Changes to an antibody Fv designed against a DUF910 family protein

The target is a DUF910 family protein from the Terrabacteria group.

Target sequence: MSRKINNFYDVQQLLKSYGFLIYFKNPEDMYEMIQQEISSLYQYELLSKEEYLKCTLIINQRRNEQK

Starting Fv, with VH and VL each numbered sequentially: VH: QITLKESGPTLVKPTQTLTLTCTFSGFSLPPDLLNFSWIRQPPGKALEWLALILANNTVVNNPSLKSRLTVTKDTSKNQVVLTMTNMDPVDTATYYCARFDGIRHMDYWGQGTLVTVSS VL: DIQMTQSPSSLSTSVGDRVTITCRASQGINKYVAWYQQKPGKAPKLLIYEASSLQSGVASRFSGSGSGTDFTFTISSLQPEDVATYFCQQGLRAPLTFGQGTKLEIK

A model of the two together, with the target as the first chain:
Amino acid sequence: MSRKINNFYDVQQLLKSYGFLIYFKNPEDMYEMIQQEISSLYQYELLSKEEYLKCTLIINQRRNEQK
Amino acid sequence: QITLKESGPTLVKPTQTLTLTCTFSGFSLPPDLLNFSWIRQPPGKALEWLALILANNTVVNNPSLKSRLTVTKDTSKNQVVLTMTNMDPVDTATYYCARFDGIRHMDYWGQGTLVTVSS
Amino acid sequence: DIQMTQSPSSLSTSVGDRVTITCRASQGINKYVAWYQQKPGKAPKLLIYEASSLQSGVASRFSGSGSGTDFTFTISSLQPEDVATYFCQQGLRAPLTFGQGTKLEIK
């Protein structure tokens, strides 16, 4: 069964569903923490490799848009 | 004020099933956004992680316990429940519930409850 | 499973002394180590998370450092109330594992 992970909002909702609170003043700190939390879910085998790579691409795309 | 309190039997016979309840209160987040862990400590020994339950009710168990563990969360009662089957004297320990911050460490712990497994 | 090896197993020192406890992971765990204080008959209390971050409400004399496999916990000036057992814990992956502890006493 696959989850729909299409945009940055979906990544945020995914983290929220696992109980991760995302509250940051600095956008670069935010993206780094979100990537770390996504990596944690993958390490705990709570994300598939495909889901992990999707999240990583989405996070990087958003980070690049925020130059 | 954040509190967690473990409750249940303090004496269990070998082969019986242990059920422990953790009642929590005082968190600013809604209960359905909270993560919890169960940990035990045999007398004079190191802590052993048992399981975690995440906000969406996903459970990760310590594989060394061979599916003896069931963990559930009842957000309407502010409770997390641990069930552990086929208890043995080696399972004698103080059992703790804790708030799990993200999925990495436990920032608030209950007082613990000693469970003795003896004939 | 990731094993956490703590040293020393016990330590006796004087009020005002600097205390150093080390923890080694059997494989790399990035910065994902936490340090706990446990007094007799009490639950552990979180002091340090992510190797060096001080938990809210914890005295500044407590600190931590390290990454990868080697981690250090320090009390800059030992106080009488610091008598306890101290544990490290890895948070990289399940099963979460703890060091065996360091019992700290005052001479």

Every structure and binding outcome here comes from computation, and none has been measured.

The first variant combines VH L29W, N56D and V60A, and the predicted effect on binding is strongly detrimental. In the starting design, VH Leu29 rests against target Leu21, VH Val60 meets target Leu46, and VH Asn56 lies against target Ser17 and Tyr18, sharing a backbone hydrogen bond with the serine. The variant cannot be placed reliably on the target, so its contacts are unknown and no single change can be blamed. The starting design remains the reference, the best design so far.

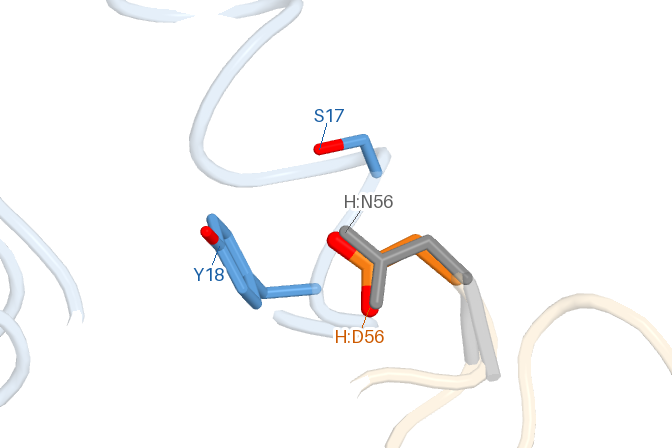
VH N56D beside target Ser17 and Tyr18, with the variant laid onto the earlier pose, the old side chain gray, the new one orange and target residues blue. Throughout, dashed lines are the polar contacts of just the one model drawn; the discussion ignores those that don't recur across predictions.

Binding-wise, the variant with VH D32E, VH T58V and VL S53N is predicted to be essentially unchanged. VH position 32 and VL position 53 make no lasting contact before or after. VH Val58 leans on target Tyr18 as the similarly shaped threonine does. None of these changes is kept.

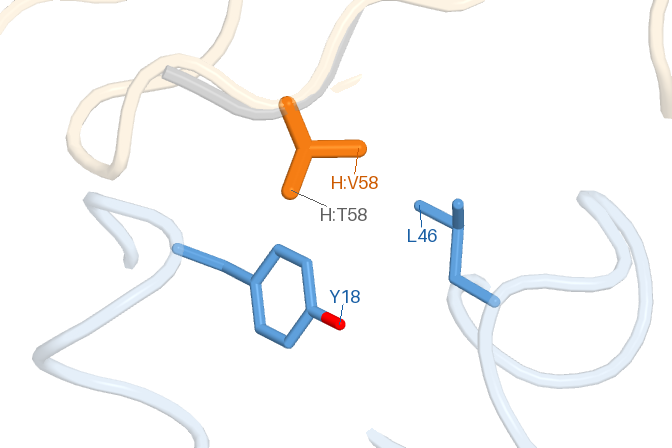
VH T58V with target Tyr18 and Leu46.

With VL L92Y, predicted binding improves. The leucine only grazes target Gln43 and Tyr44, whereas the tyrosine packs against Gln43, plausibly because its broad ring reaches farther. The backbone of VL Gly91 gains a hydrogen bond to target Tyr44, and VH Arg104 trades its hydrogen bonds to target Ser40 and the Gln36 backbone for one to Gln43. The benefit belongs to this one change, though it may act partly through those neighbors. This variant becomes the reference.

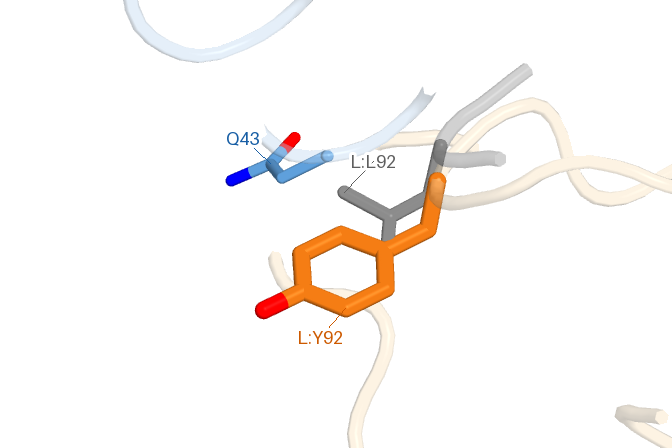
VL L92Y with target Gln43.

Against the reference, VH N56G, VH T58A and VL Y32L are predicted to make a much poorer binder. VH Asn56 hydrogen-bonds to the backbone of target Ser17 and packs against Ser17 and Tyr18, while glycine hardly reaches Ser17. VH Ala58 still meets target Tyr18, and VL position 32 only brushes target Gln36 either way. VH Arg104 leaves target Ser40 and Gln43 for a salt bridge with Glu37, one of several new contacts that fail to compensate. Losing the asparagine is a likely cause, but it is not tested alone. The reference stands.

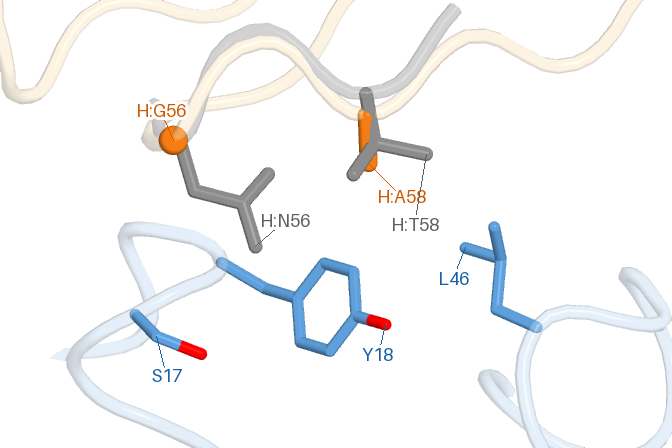
VH N56G and T58A with target Ser17, Tyr18 and Leu46.

For VH L34M, VH L54F and VL L96Q, computed binding goes up. VH Phe54 keeps the leucine's contact with target Tyr18 and extends to Leu46. VL Gln96 likewise keeps the packing against target Tyr44 and adds a hydrogen bond, which a leucine side chain cannot offer. Neither residue at VH position 34 steadily touches the target. Elsewhere, VH Asn56 gains a hydrogen bond to target Ser17, VH Ala55 leaves target Tyr18, and VH Ile103 loses its backbone bond to target Tyr44. The ring and the amide are both plausible contributors, but their effects cannot be separated. All three changes enter the reference.

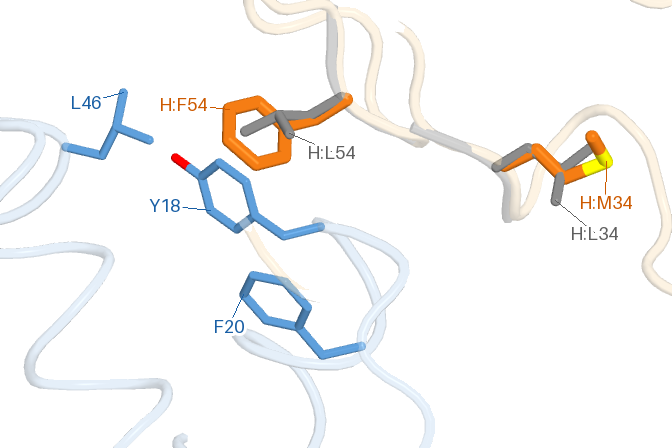
VH L54F and L34M with target Tyr18, Phe20 and Leu46.

The modelled effect of VH L33N, VL Y32T and VL A94I on binding is about neutral. VH position 33 stays at the fringe of target Gly19, VL position 32 loses a faint contact with target Gln36, and VL Ile94 sits against target Tyr44 as alanine does. VH Arg104 gives up its hydrogen bond to target Gln43 while gaining one to Ser40 and a salt bridge with Glu37, which suggests that it has more than one workable arrangement. The changes are not carried forward.

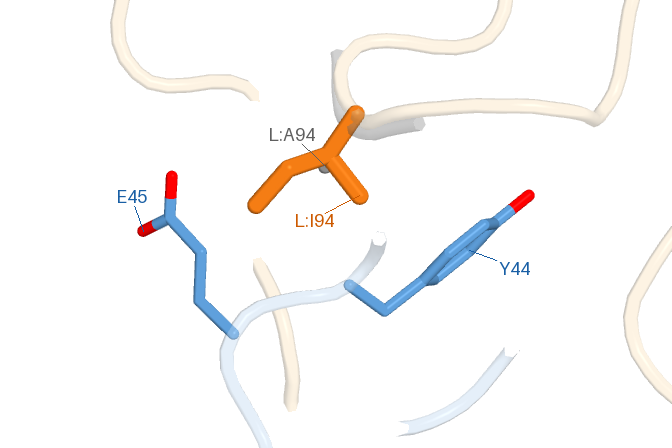
VL A94I with target Tyr44 and Glu45.

In binding terms, the variant with VH T58V alone is predicted to be about the same. Valine replaces the threonine hydroxyl with a methyl group and preserves the contact with target Tyr18. The hydroxyl therefore appears dispensable, and the extra hydrophobicity brings no evident gain. The reference keeps threonine.

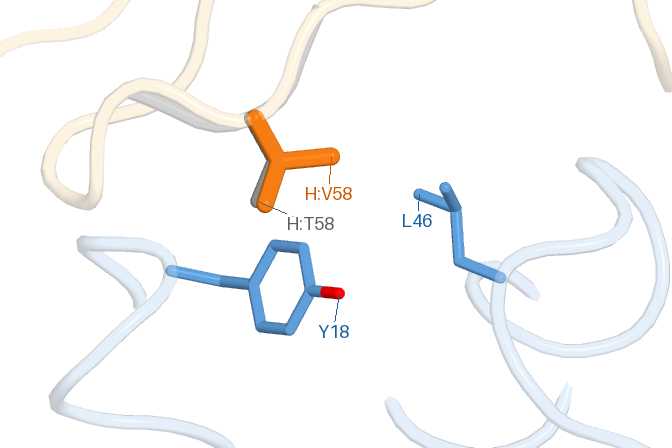
VH T58V beside target Tyr18 and Leu46.

As for VL R93S, predicted binding is largely unaffected. The long arginine lies against target Gln43, while serine only skims Gln43 and Tyr44. That packing seems to contribute little, a reminder that a visible contact need not be an important one. Arginine stays.

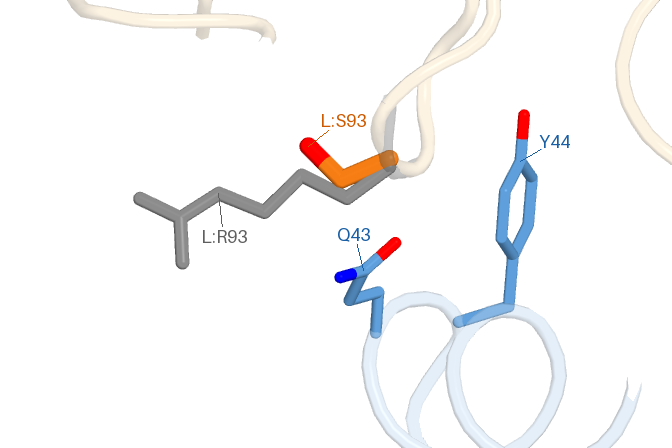
VL R93S with target Gln43 and Tyr44.

Relative to the reference, VH N35V, VH R104H and VL R93S are expected to give a poorer binder. VH Asn35 hydrogen-bonds to the backbone of target Tyr18, a bond that the nonpolar valine side chain cannot make. VH His104 hydrogen-bonds to target Ser40 but lacks the arginine's packing there and its reach to Gln43. VL Ser93 again makes only slight contact. Since that change is neutral alone, suspicion falls on one or both VH changes. The variant is set aside.

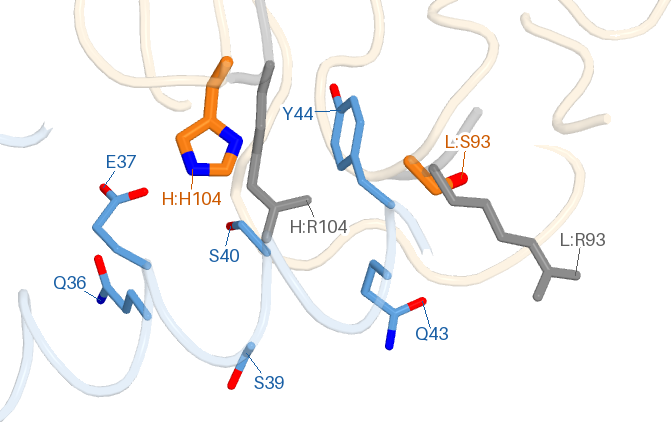
VH R104H and VL R93S with target Gln36, Glu37, Ser39, Ser40, Gln43 and Tyr44.

For VH L52K, predicted binding goes down. Lysine packs against target Tyr44 as leucine does, but it brings a charge to a hydrophobic contact, where shedding water is probably costly. VH Asn56 also loses a hydrogen bond to target Ser17, and VH Arg104 shifts from target Ser40 and Gln43 to the Gln36 backbone. Added packing by VH Thr58 and Val60 does not make up the difference, and leucine is retained.

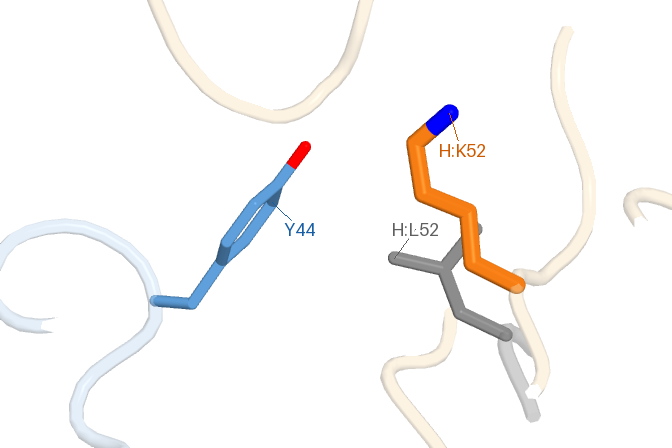
VH L52K with target Tyr44.

The computed effect of VL Y92V, R93H and Q96W on binding is strongly detrimental. VL Val92 makes a backbone hydrogen bond to target Ser40 in place of the tyrosine's packing against Gln43, and VL position 93 moves from target Gln43 to Tyr44. VL Trp96 touches target Tyr44 without the glutamine's hydrogen bond, while VH Ile103 loses contact with that tyrosine. Crowding by the tryptophan and loss of the ring at VL position 92 are both reasonable explanations. None of the three is kept.

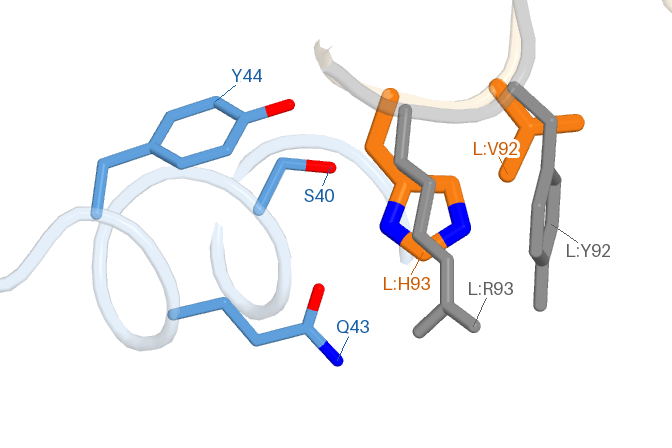
VL R93H and Y92V with target Ser40, Gln43 and Tyr44, the old binder laid onto the new pose.

Binding-wise, the variant with VH F54L, VH T58M and VL Q96L is predicted to be severely impaired. Two of these changes restore starting leucines. VH Leu54 still reaches target Tyr18 and Leu46, and VH Met58 still meets target Tyr18, but VL Leu96 packs against target Tyr44 without a hydrogen bond. VH Asn56 loses a bond to target Ser17, and VL Ala94 comes away from target Tyr44. These losses may contribute, as may the longer methionine, though the contacts do not fully explain so large a drop. The reference is retained.

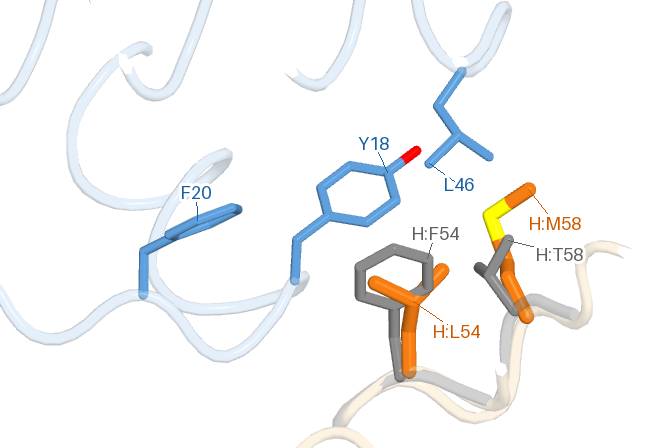
VH F54L and T58M with target Tyr18, Phe20 and Leu46.

In the case of VL Y92F, modelled binding is essentially unaffected. Phenylalanine lacks the tyrosine hydroxyl yet packs against target Gln43 just the same, which suggests that the ring is the useful part. Tyrosine remains in the reference.

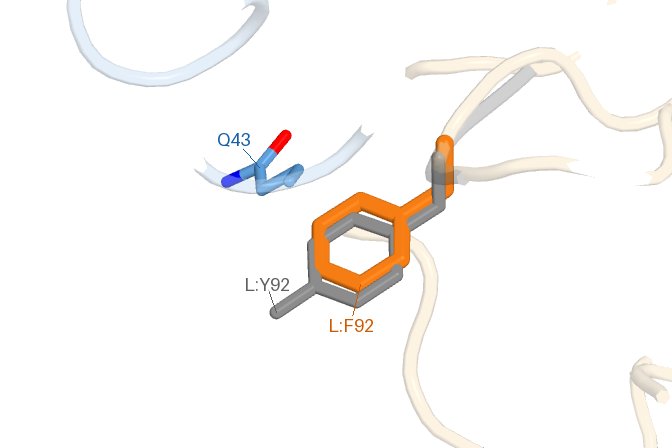
VL Y92F with target Gln43.

Against the reference, VL G91D, R93K and A94G are predicted to leave a poorer binder. VL Asp91 loses the glycine's backbone hydrogen bond to target Tyr44, and VL Gly94, without the alanine methyl, scarcely reaches that residue. VL Lys93 preserves the contact with target Gln43, while VH Arg104 moves from target Ser40 and Gln43 to Gln36. A looser hold on target Tyr44 is a plausible cause, although no change is isolated. The variant is dropped.

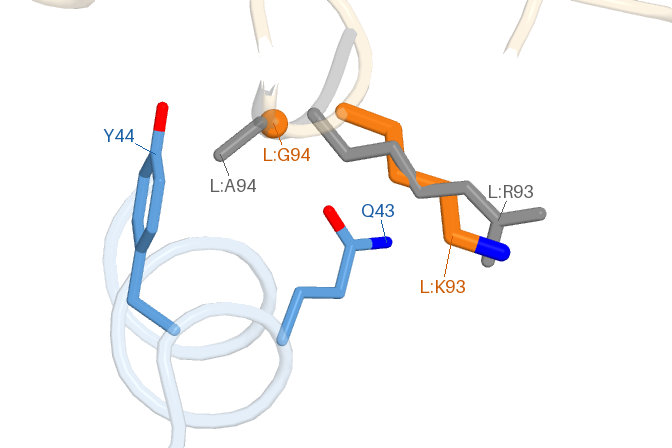
VL R93K and A94G with target Gln43 and Tyr44, the old binder laid onto the new pose.

For VH G102E, predicted binding stays about where it is. The glycine lightly touches target Phe20, whereas the glutamate sits near the like-charged target Glu37, and VL Arg93 loses its packing against target Gln43. One might expect a penalty from repulsion, and the contacts do not explain its absence. Glycine is kept.

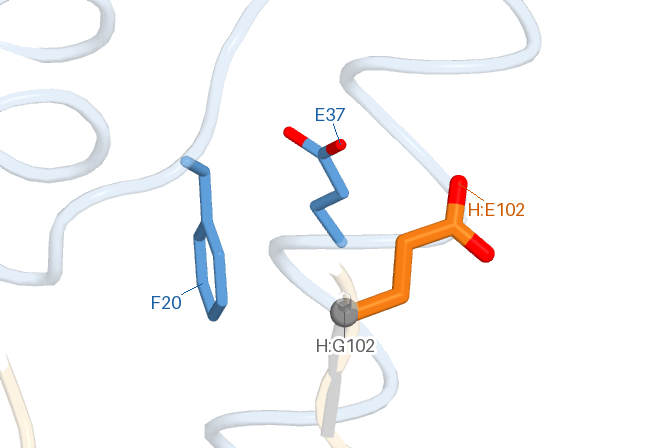
VH G102E with target Phe20 and Glu37.

The best design overall carries VH L34M and L54F with VL L92Y and L96Q. It is predicted to bind far better than the starting design, with moderate confidence in the modelled interface.

Final sequence: VH: QITLKESGPTLVKPTQTLTLTCTFSGFSLPPDLMNFSWIRQPPGKALEWLALIFANNTVVNNPSLKSRLTVTKDTSKNQVVLTMTNMDPVDTATYYCARFDGIRHMDYWGQGTLVTVSS VL: DIQMTQSPSSLSTSVGDRVTITCRASQGINKYVAWYQQKPGKAPKLLIYEASSLQSGVASRFSGSGSGTDFTFTISSLQPEDVATYFCQQGYRAPQTFGQGTKLEIK

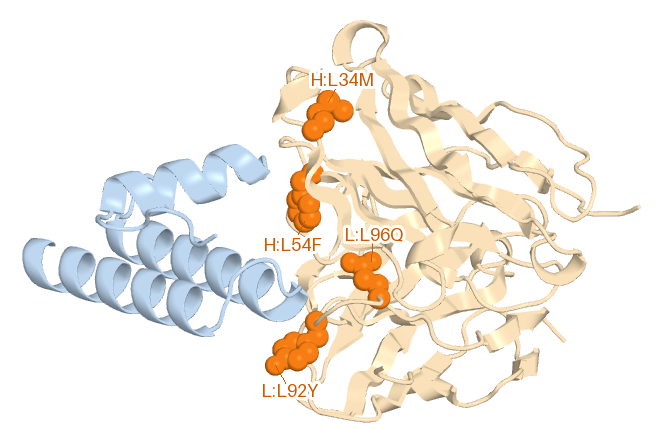
The whole final complex, with the target pale blue, the binder pale orange and the side chains that differ from the start as orange spheres.

The predictions favor a binder that surrounds two target tyrosines. Around target Tyr18 and nearby Ser17 and Leu46, they favor hydrogen-bonding asparagines at VH positions 35 and 56, with packing from VH Phe54, VH Val60 and either threonine or valine at VH position 58. Around target Tyr44, they favor nonpolar packing from VH Leu52, VH Ile103 and VL Ala94, plus hydrogen bonds from VL Gln96 and the VL Gly91 backbone. Beside these, an aromatic ring at VL position 92 covers target Gln43, and the long VH Arg104 spans target Ser40 and Gln43, while VL position 93 is more forgiving.

The clearest predicted preferences, each supported by a change made alone, are for the ring at VL position 92 and against lysine at VH position 52. With less certainty, the combined changes argue against removing either asparagine, replacing VL Gln96 with a hydrophobic side chain, or giving up the close contacts of VL Gly91 and Ala94 with target Tyr44.